Engineer: A helical tryptophan stands out in the largely hydrophobic site on our target, a nuclear transport factor 2 family protein from an unclassified Frankia.

The target sequence is: MTIVRTFEDVRDRVNISDTLCRYCSTVDQKDFVGLRAVFAEDARMRFCLGGTWNEWVEGADAIVAWIDKMTADRGFQHHLLSVYHVDIEGDQASTLAYLTSHQVAADDPDQVMQMSSRYRNRLRRDGEGWLITQIELEVGWIEIRAFDQSQAIG

The starting minibinder is: RRRRNLEVSQGAGIKADTEEDRIFAALFKMLVKTAKTADEAFDQMDELAKDPKLADIVEDLIRVFKTVF

Structure prediction before any mutation:
Amino acid sequence: MTIVRTFEDVRDRVNISDTLCRYCSTVDQKDFVGLRAVFAEDARMRFCLGGTWNEWVEGADAIVAWIDKMTADRGFQHHLLSVYHVDIEGDQASTLAYLTSHQVAADDPDQVMQMSSRYRNRLRRDGEGWLITQIELEVGWIEIRAFDQSQAIG
Amino acid sequence: RRRRNLEVSQGAGIKADTEEDRIFAALFKMLVKTAKTADEAFDQMDELAKDPKLADIVEDLIRVFKTVF
């Protein structure tokens, strides 16, 4: 591990993290134009649920359409991501990030859906920024629990 | 309006305190083993939902799969 980092290395690490955070915030806000902008055109995504990896969703437009479909009935949602490792080699990067989400369906506010997961991402440099080229989303666990509105502060 | 405290973890079994929980666990395990794509999983869930005895359980399965994203 390098003890000293160049300005360019620090800039790259910040911009990679910014792209990953924008993935989260654009999903949360249903900003699918913004979400599309974080992906390279040839991006692909898959997930592992219950120990099984599904086949790849190929292409940025397909990924965004899928996320739009999966989140359409949500009210409030919060995807919280923390980047643990960033490995940069030239114009390519690999990341390990942990993502915890909390979600409420718009038509059923008495349930909270929670997920804990690991994201293994690949990114490609695009000018001074970075685009996601691959997401491997490993679900650690999901919990759907009752939320008692009678005790809510609102 | 169904209220279900569900715990689904990678590689771990689903707690099954009720008959509905046992059916949920069995269907979840079948879905993750047989569906190769997310679309296939939802197609299977749509077919299962045609049985009115399963409709509420399938709705919970759909919520689990959607929660991934």

How do they meet?

Analyst: The binder's second helix rests on that tryptophan, Trp66. Its strand pairs with a target strand, and its last two residues nestle around target Phe47. All structures and effects on binding here are computational predictions, not measurements. Each mutant is compared with the parent, the best design so far.

Engineer: Binder Gln10 hydrogen-bonds to target Glu138, and binder Lys36 pairs backbones with target Glu55. Is Gln10→Leu with Lys36→Ser favourable for binding?

Analyst: It is predicted to be unfavourable, so the parent stays. Leu10 meets target Leu49, Gly50 and Val139 but loses Glu138, while Ser36 only grazes Glu55. Lost hydrogen bonding at either position may be responsible.

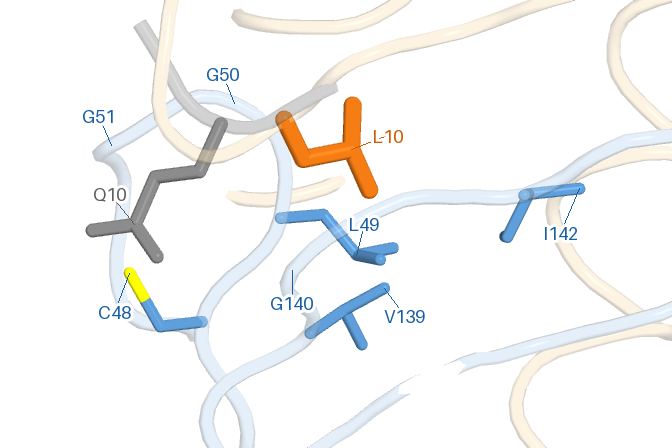
Gln10→Leu near target Leu49 and Val139, with the old side chain gray, the new one orange and target residues blue. Dashes in these pictures mark polar contacts in a single prediction; a bond that most other predictions lack is treated as absent in the text.

Engineer: Binder Val8 pairs backbones with target Ile142. Binder Phe69 sits against target Met45, Phe47, Trp66 and Met70, its backbone bonding to Arg74 and His79. How do Val8→Leu and Phe69→Tyr affect recognition?

Analyst: Predicted recognition suffers. Leu8 adds hydrophobic contacts and moves its backbone bond to target Gly140. Tyr69 loses Met45 and both backbone bonds, so its hydroxyl may fit this greasy pocket poorly.

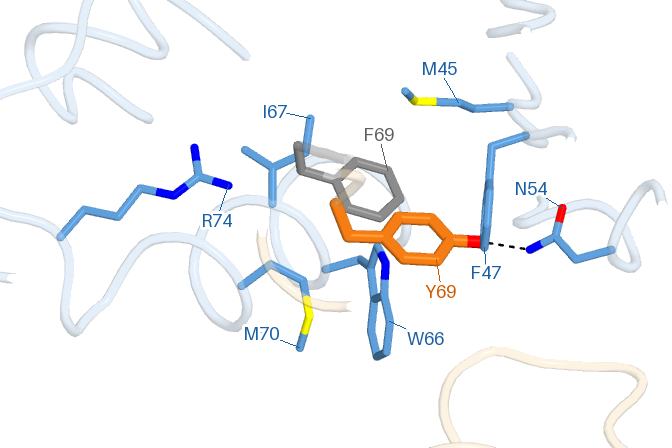
Phe69→Tyr among target Met45, Phe47, Trp66 and Met70.

Engineer: Binder Glu7 brushes target Ile142, and binder Glu59 has no lasting contact. What do Glu7→Gln and Glu59→Asp do to the strength of the complex?

Analyst: They strengthen it in the prediction, and this mutant becomes the parent. Neither new residue makes much contact. Binder Arg4 gains a backbone bond to target Gln111, while binder Arg63 trades a salt bridge with target Asp108 for contact with Ile144. These contacts don't clearly explain the gain.

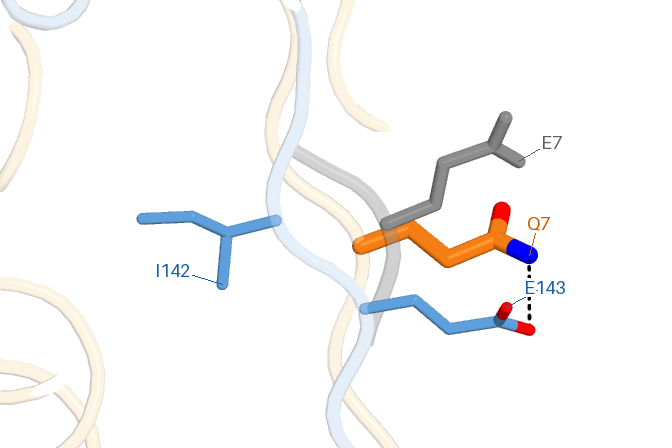
Glu7→Gln beside target Ile142 and Glu143.

Engineer: Binder Arg4 now has that bond, and binder Val68 lies among target Phe47, Leu49, Leu137 and Val139. Do Arg4→Gln and Val68→Trp make a weaker binder?

Analyst: Yes, it is predicted to be far weaker. The binder cannot be placed reliably, so its contacts are unknown. Tryptophan may be too bulky for valine's niche, though neither substitution is isolated.

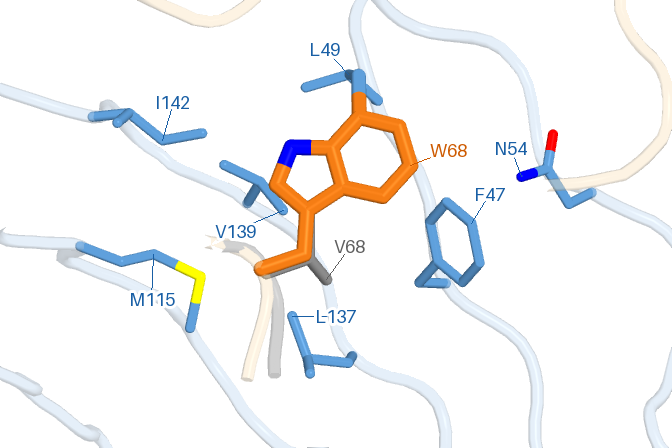
Val68→Trp with target Phe47, Leu49, Leu137 and Val139.

Engineer: Binder Arg63 bonds to target Gln111 and touches Ile144, while binder Phe65 leans on target Leu49. Are Arg63→Met and Phe65→Leu favourable?

Analyst: Unfavourable, as modelled. Met63 touches target Met113 and Ile144 but loses the hydrogen bond, and Leu65 leaves Leu49 for target Phe47 and Met70. The new packing apparently fails to repay those losses.

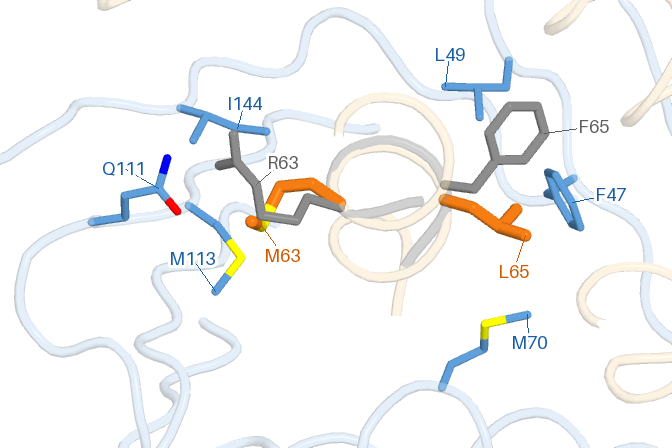
Arg63→Met and Phe65→Leu near target Leu49, Met70 and Gln111.

Engineer: Binder Arg3 forms a salt bridge with target Asp108, and binder Phe42 covers target Trp66 and Met70. How does recognition respond to Arg3→Glu and Phe42→Leu?

Analyst: It is expected to suffer. Glu3 sits near the likewise negative target Asp110, and Leu42 hardly reaches the target helix. Repulsion and thinner packing could both contribute.

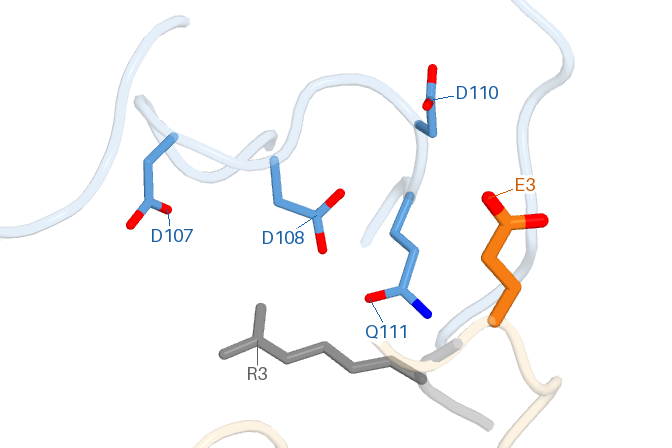
Arg3→Glu near target Asp107, Asp108 and Asp110.

Engineer: Binder Arg2 has no stable partner, and binder Gln10 bonds to target Glu138 and Gly140. What do Arg2→Lys and Gln10→Tyr do to the complex?

Analyst: Nothing notable is predicted, so the parent stays. Tyr10 keeps both bonds, suggesting that its hydroxyl can stand in for glutamine's amide at Glu138.

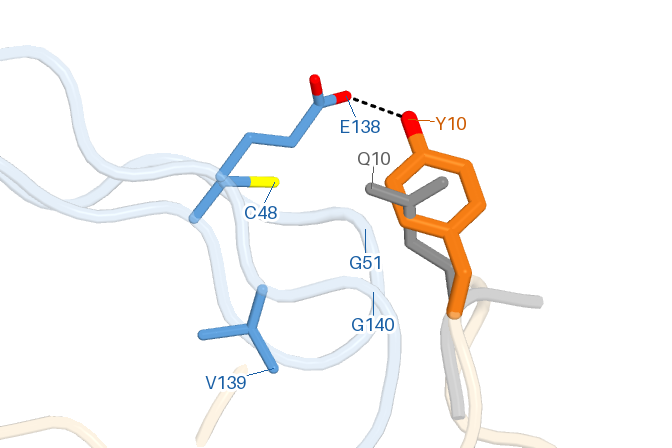
Gln10→Tyr beside target Glu138 and Gly140.

Engineer: Binder Lys36 pairs with target Glu55, and binder Phe65 touches target Leu49. Do Lys36→His and Phe65→Ile weaken binding?

Analyst: Yes, computed binding is weaker. His36 touches Glu55 without the backbone bond, and Ile65 moves to target Met70. Like leucine, isoleucine may lack the reach to hold Leu49.

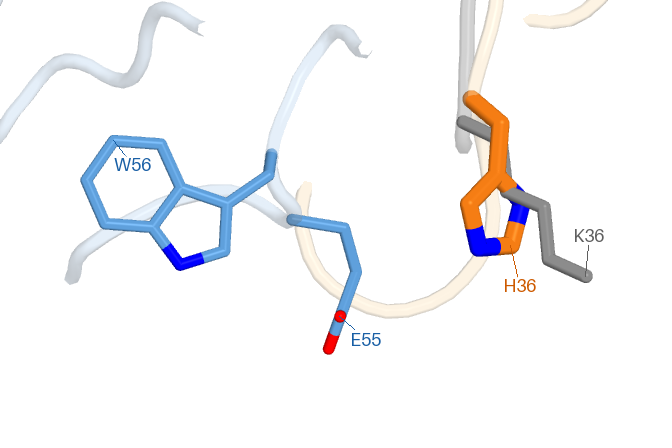
Lys36→His near target Glu55 and Trp56, with the old binder overlaid on the new pose.

Engineer: Binder Val8 pairs with target Ile142, and binder Gln10 bonds to target Glu138. Is Val8→Leu with Gln10→Phe favourable or unfavourable?

Analyst: The prediction is unfavourable. Leu8 keeps its pairing, and Phe10 spreads over target Leu49, Trp141 and their neighbours but loses Glu138. The contrast with tyrosine suggests that hydrogen bond matters, although Leu8 could share the blame.

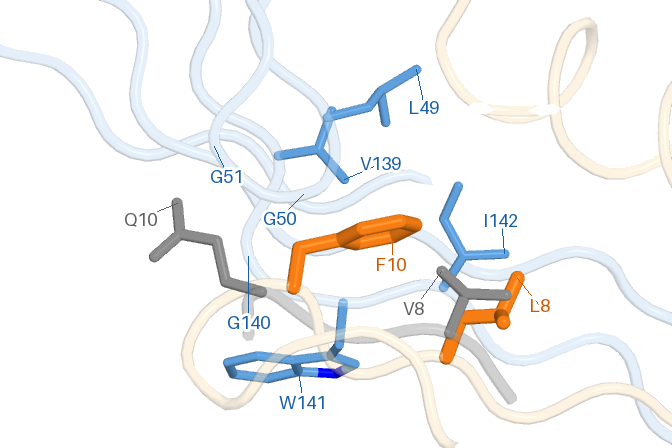
Gln10→Phe and Val8→Leu near target Leu49, Trp141 and Ile142.

Engineer: Binder Lys66 forms a salt bridge with target Asp73, and binder Phe69 contacts target Met45, Phe47 and Met70. How do Lys66→His and Phe69→Met affect recognition?

Analyst: Modelled recognition suffers greatly. His66 touches Asp73 without a salt bridge, Met69 loses Phe47, and both lose backbone bonds to target Arg74. This region probably prefers a positive charge and an aromatic ring.

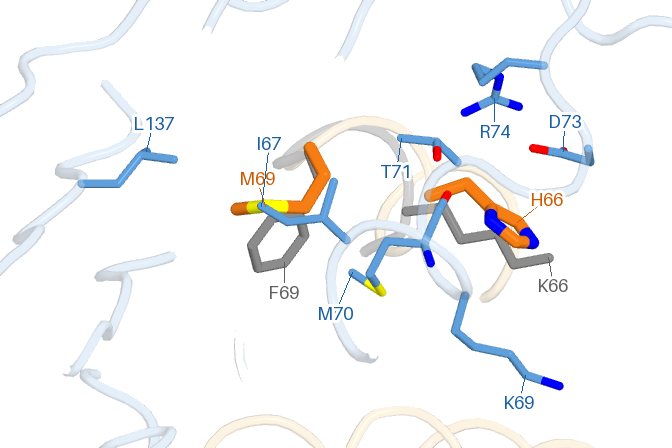
Phe69→Met and Lys66→His near target Met70, Asp73 and Arg74.

Engineer: Binder Leu6 pairs with and rests against target Ile144, while binder Phe42 covers target Trp66 and Met70. What do Leu6→Val and Phe42→Met do to binding strength?

Analyst: Predicted strength is about the same, and neither is kept. Val6 preserves both Ile144 interactions, and Met42 lies against target Lys69 and Met70. Both positions seem to accept some hydrophobic alternatives.

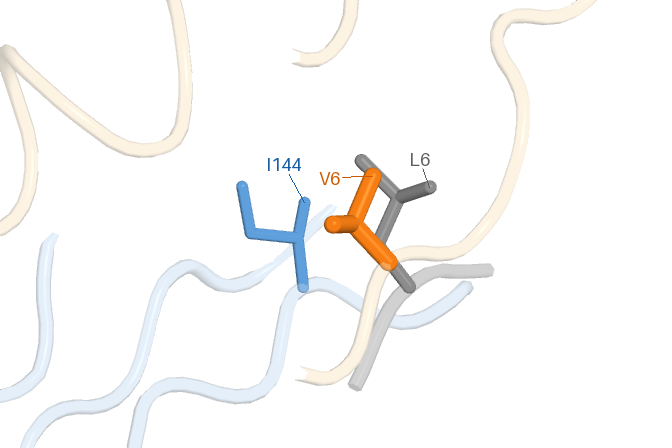
Leu6→Val beside target Ile144.

Engineer: Binder Val32 touches target Leu49, and binder Lys66 pairs its charge with target Asp73. Do Val32→Ala and Lys66→Tyr give a weaker binder?

Analyst: Yes, much weaker by prediction. Ala32 loses Leu49, and Tyr66 rests on target Met70 without the salt bridge. As with histidine, the missing charge is a plausible cause, though alanine's small size may add to it.

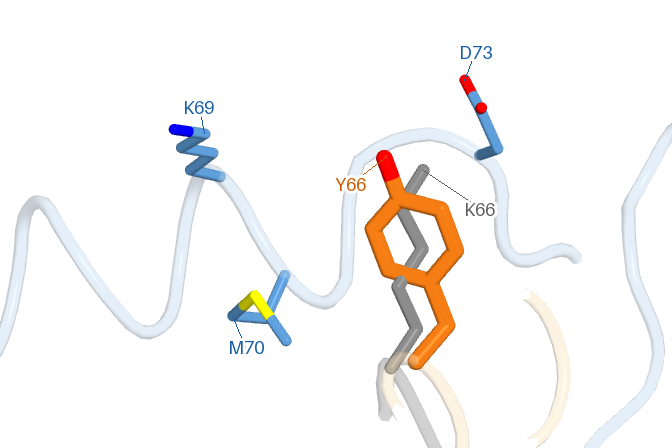
Lys66→Tyr near target Lys69, Met70 and Asp73.

Engineer: Binder Val64 skims target Ile142 and Ile144, and binder Phe69 occupies the pocket at target Met45. Are Val64→Lys and Phe69→Tyr favourable?

Analyst: They are computed to be unfavourable. Lys64 meets Ile142, and Tyr69 bonds to target Trp66 but again loses Met45 and Arg74. The binder shifts and sheds N-terminal contacts, perhaps to accommodate the hydroxyl or the lysine.

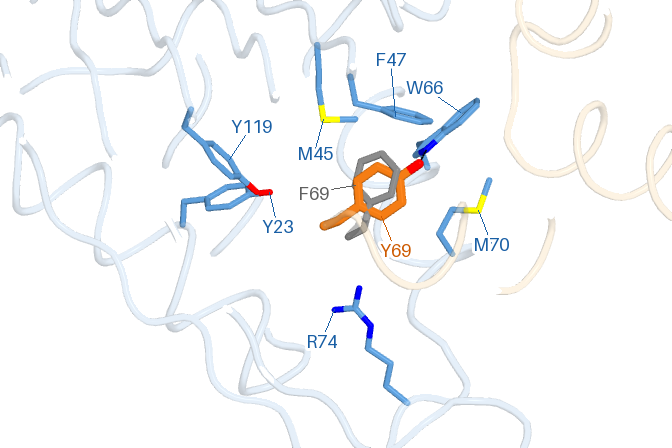
Phe69→Tyr among target Met45, Phe47, Trp66 and Arg74.

Engineer: Binder Leu6 and Lys36 pair backbones with target Ile144 and Glu55, respectively. What happens to recognition with Leu6→Glu and Lys36→Met?

Analyst: It is predicted to fall sharply. Glu6 loses steady contact, Met36 scarcely reaches the target, and the shifted binder loses its pairing with target Ile142 too. A charge beside hydrophobic Ile144 may peel the strand away.

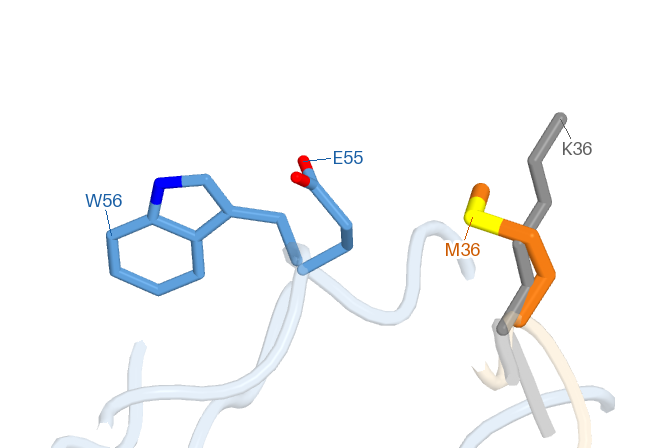
Lys36→Met near target Glu55 and Trp56, with the old binder overlaid on the new pose.

Engineer: Binder Ser9 grazes target Trp141, and binder Phe28 covers target Leu49 and Gly50. What do Ser9→Tyr and Phe28→Leu do to the complex?

Analyst: They strengthen the modelled complex, giving a new parent. Tyr9 lies against Trp141, Leu28 keeps Leu49, and binder Lys29 and Val32 reach target Thr52. The smaller leucine may let the first helix settle closer, or the tyrosine may help. Binder Lys36 releases target Glu55, so that pairing looks dispensable.

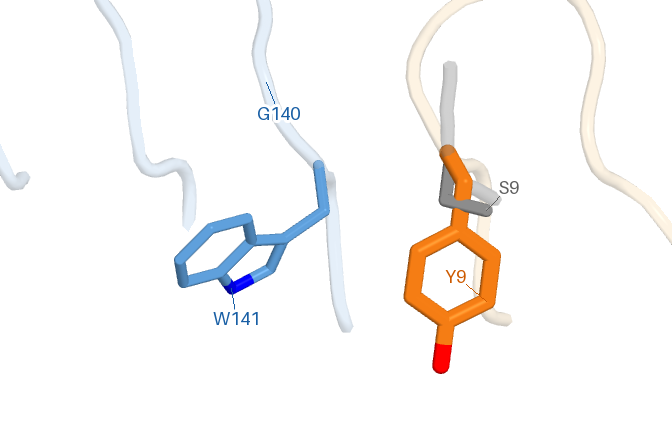
Ser9→Tyr beside target Gly140 and Trp141.

Engineer: Binder Tyr9 now touches target Trp141, and binder Lys66 still bridges to target Asp73. Do Tyr9→Thr and Lys66→Arg weaken binding?

Analyst: No, predicted binding is stronger, and both carry forward. Thr9 makes little contact, so the ring seems unnecessary, while binder Gln10 trades its bond to target Gly140 for bonds to Gly51 and Val139. Arg66 keeps the salt bridge despite nearby target Lys69, which fits a preference for positive charge. Either substitution could supply the gain.

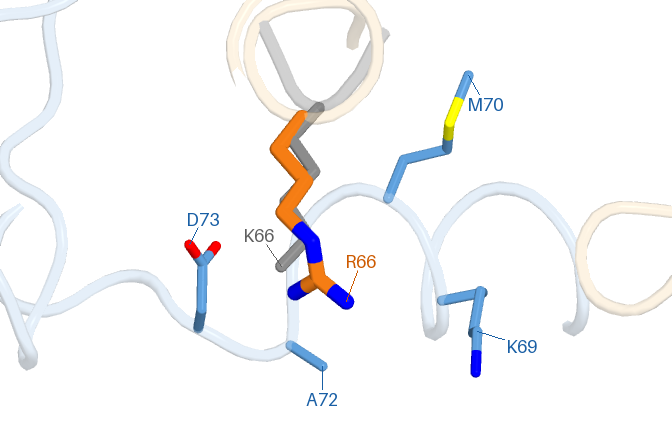
Lys66→Arg near target Lys69 and Asp73.

Engineer: Binder Arg63 bonds to target Gln111, and binder Phe69 contacts target Met45, Phe47, Ile67, Met70 and Leu137. Is Arg63→Pro with Phe69→Met favourable?

Analyst: Unfavourable, the prediction says. Pro63 trades Gln111 for target Ile144, and Met69 loses Phe47, Leu137 and its backbone bond to target Arg74. Proline may distort the third helix, and methionine may fill the pocket less well.

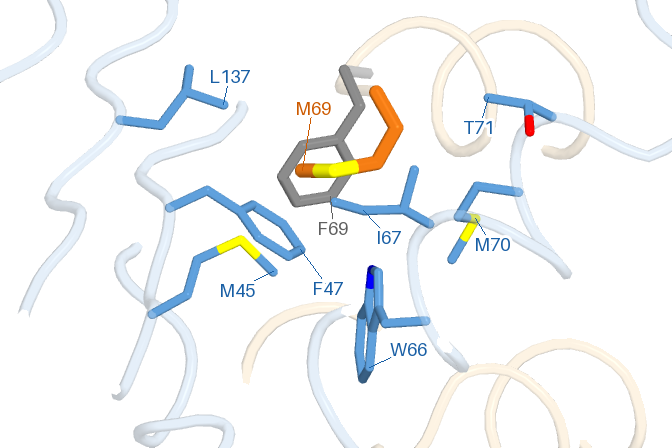
Phe69→Met among target Met45, Phe47, Met70 and Leu137.

Engineer: Binder Ala12 touches target Gly50, and binder Thr37 brushes target Trp66. How do Ala12→Asp and Thr37→Glu affect recognition?

Analyst: Computed recognition is essentially the same, so the parent stays. Asp12 has no lasting contact, and Glu37 still only skims Trp66. Both positions are probably peripheral.

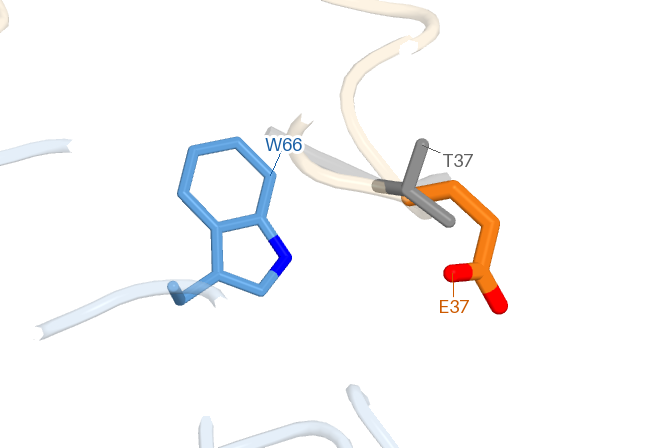
Thr37→Glu beside target Trp66.

Engineer: Which design is best overall?

Analyst: The one carrying Glu7→Gln, Ser9→Thr, Phe28→Leu, Glu59→Asp and Lys66→Arg. It is predicted to bind far better than the start, with a confidently modelled interface.

Its sequence is: RRRRNLQVTQGAGIKADTEEDRIFAALLKMLVKTAKTADEAFDQMDELAKDPKLADIVDDLIRVFRTVF

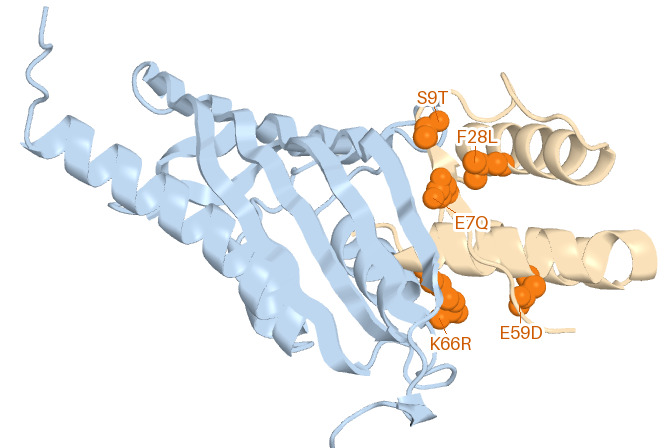
The final complex, with the target pale blue, the binder pale orange and side chains that differ from the start as orange spheres.

Engineer: What does this target want from a binder?

Analyst: The substitutions come in pairs, so individual preferences are inferences. At the binder's C-terminus, the predictions favour compact Val68 and aromatic Phe69 around target Phe47 and Met70, with backbone bonds to target Arg74 and His79. They also favour arginine or lysine at 66 facing target Asp73, Phe65 reaching target Leu49, and Arg63 bonding to target Gln111.

Along the binder's strand, they favour backbone pairing through positions 6 and 8, leucine or valine at 6 against target Ile144, and then a hydrogen-bond donor at 10 for target Glu138. Hydrophobic binder residues at 28 and 32 cover the target's Leu49 loop, and phenylalanine or methionine at 42 covers target Met70.

The predictions argue against acidic residues at binder positions 3 and 6, purely hydrophobic ones at 10, losing the charge at 66, tryptophan at 68, and tyrosine or methionine at 69. Every mutant replacing binder Val8 or Lys36 also fares worse, though the contacts leave the reason unclear.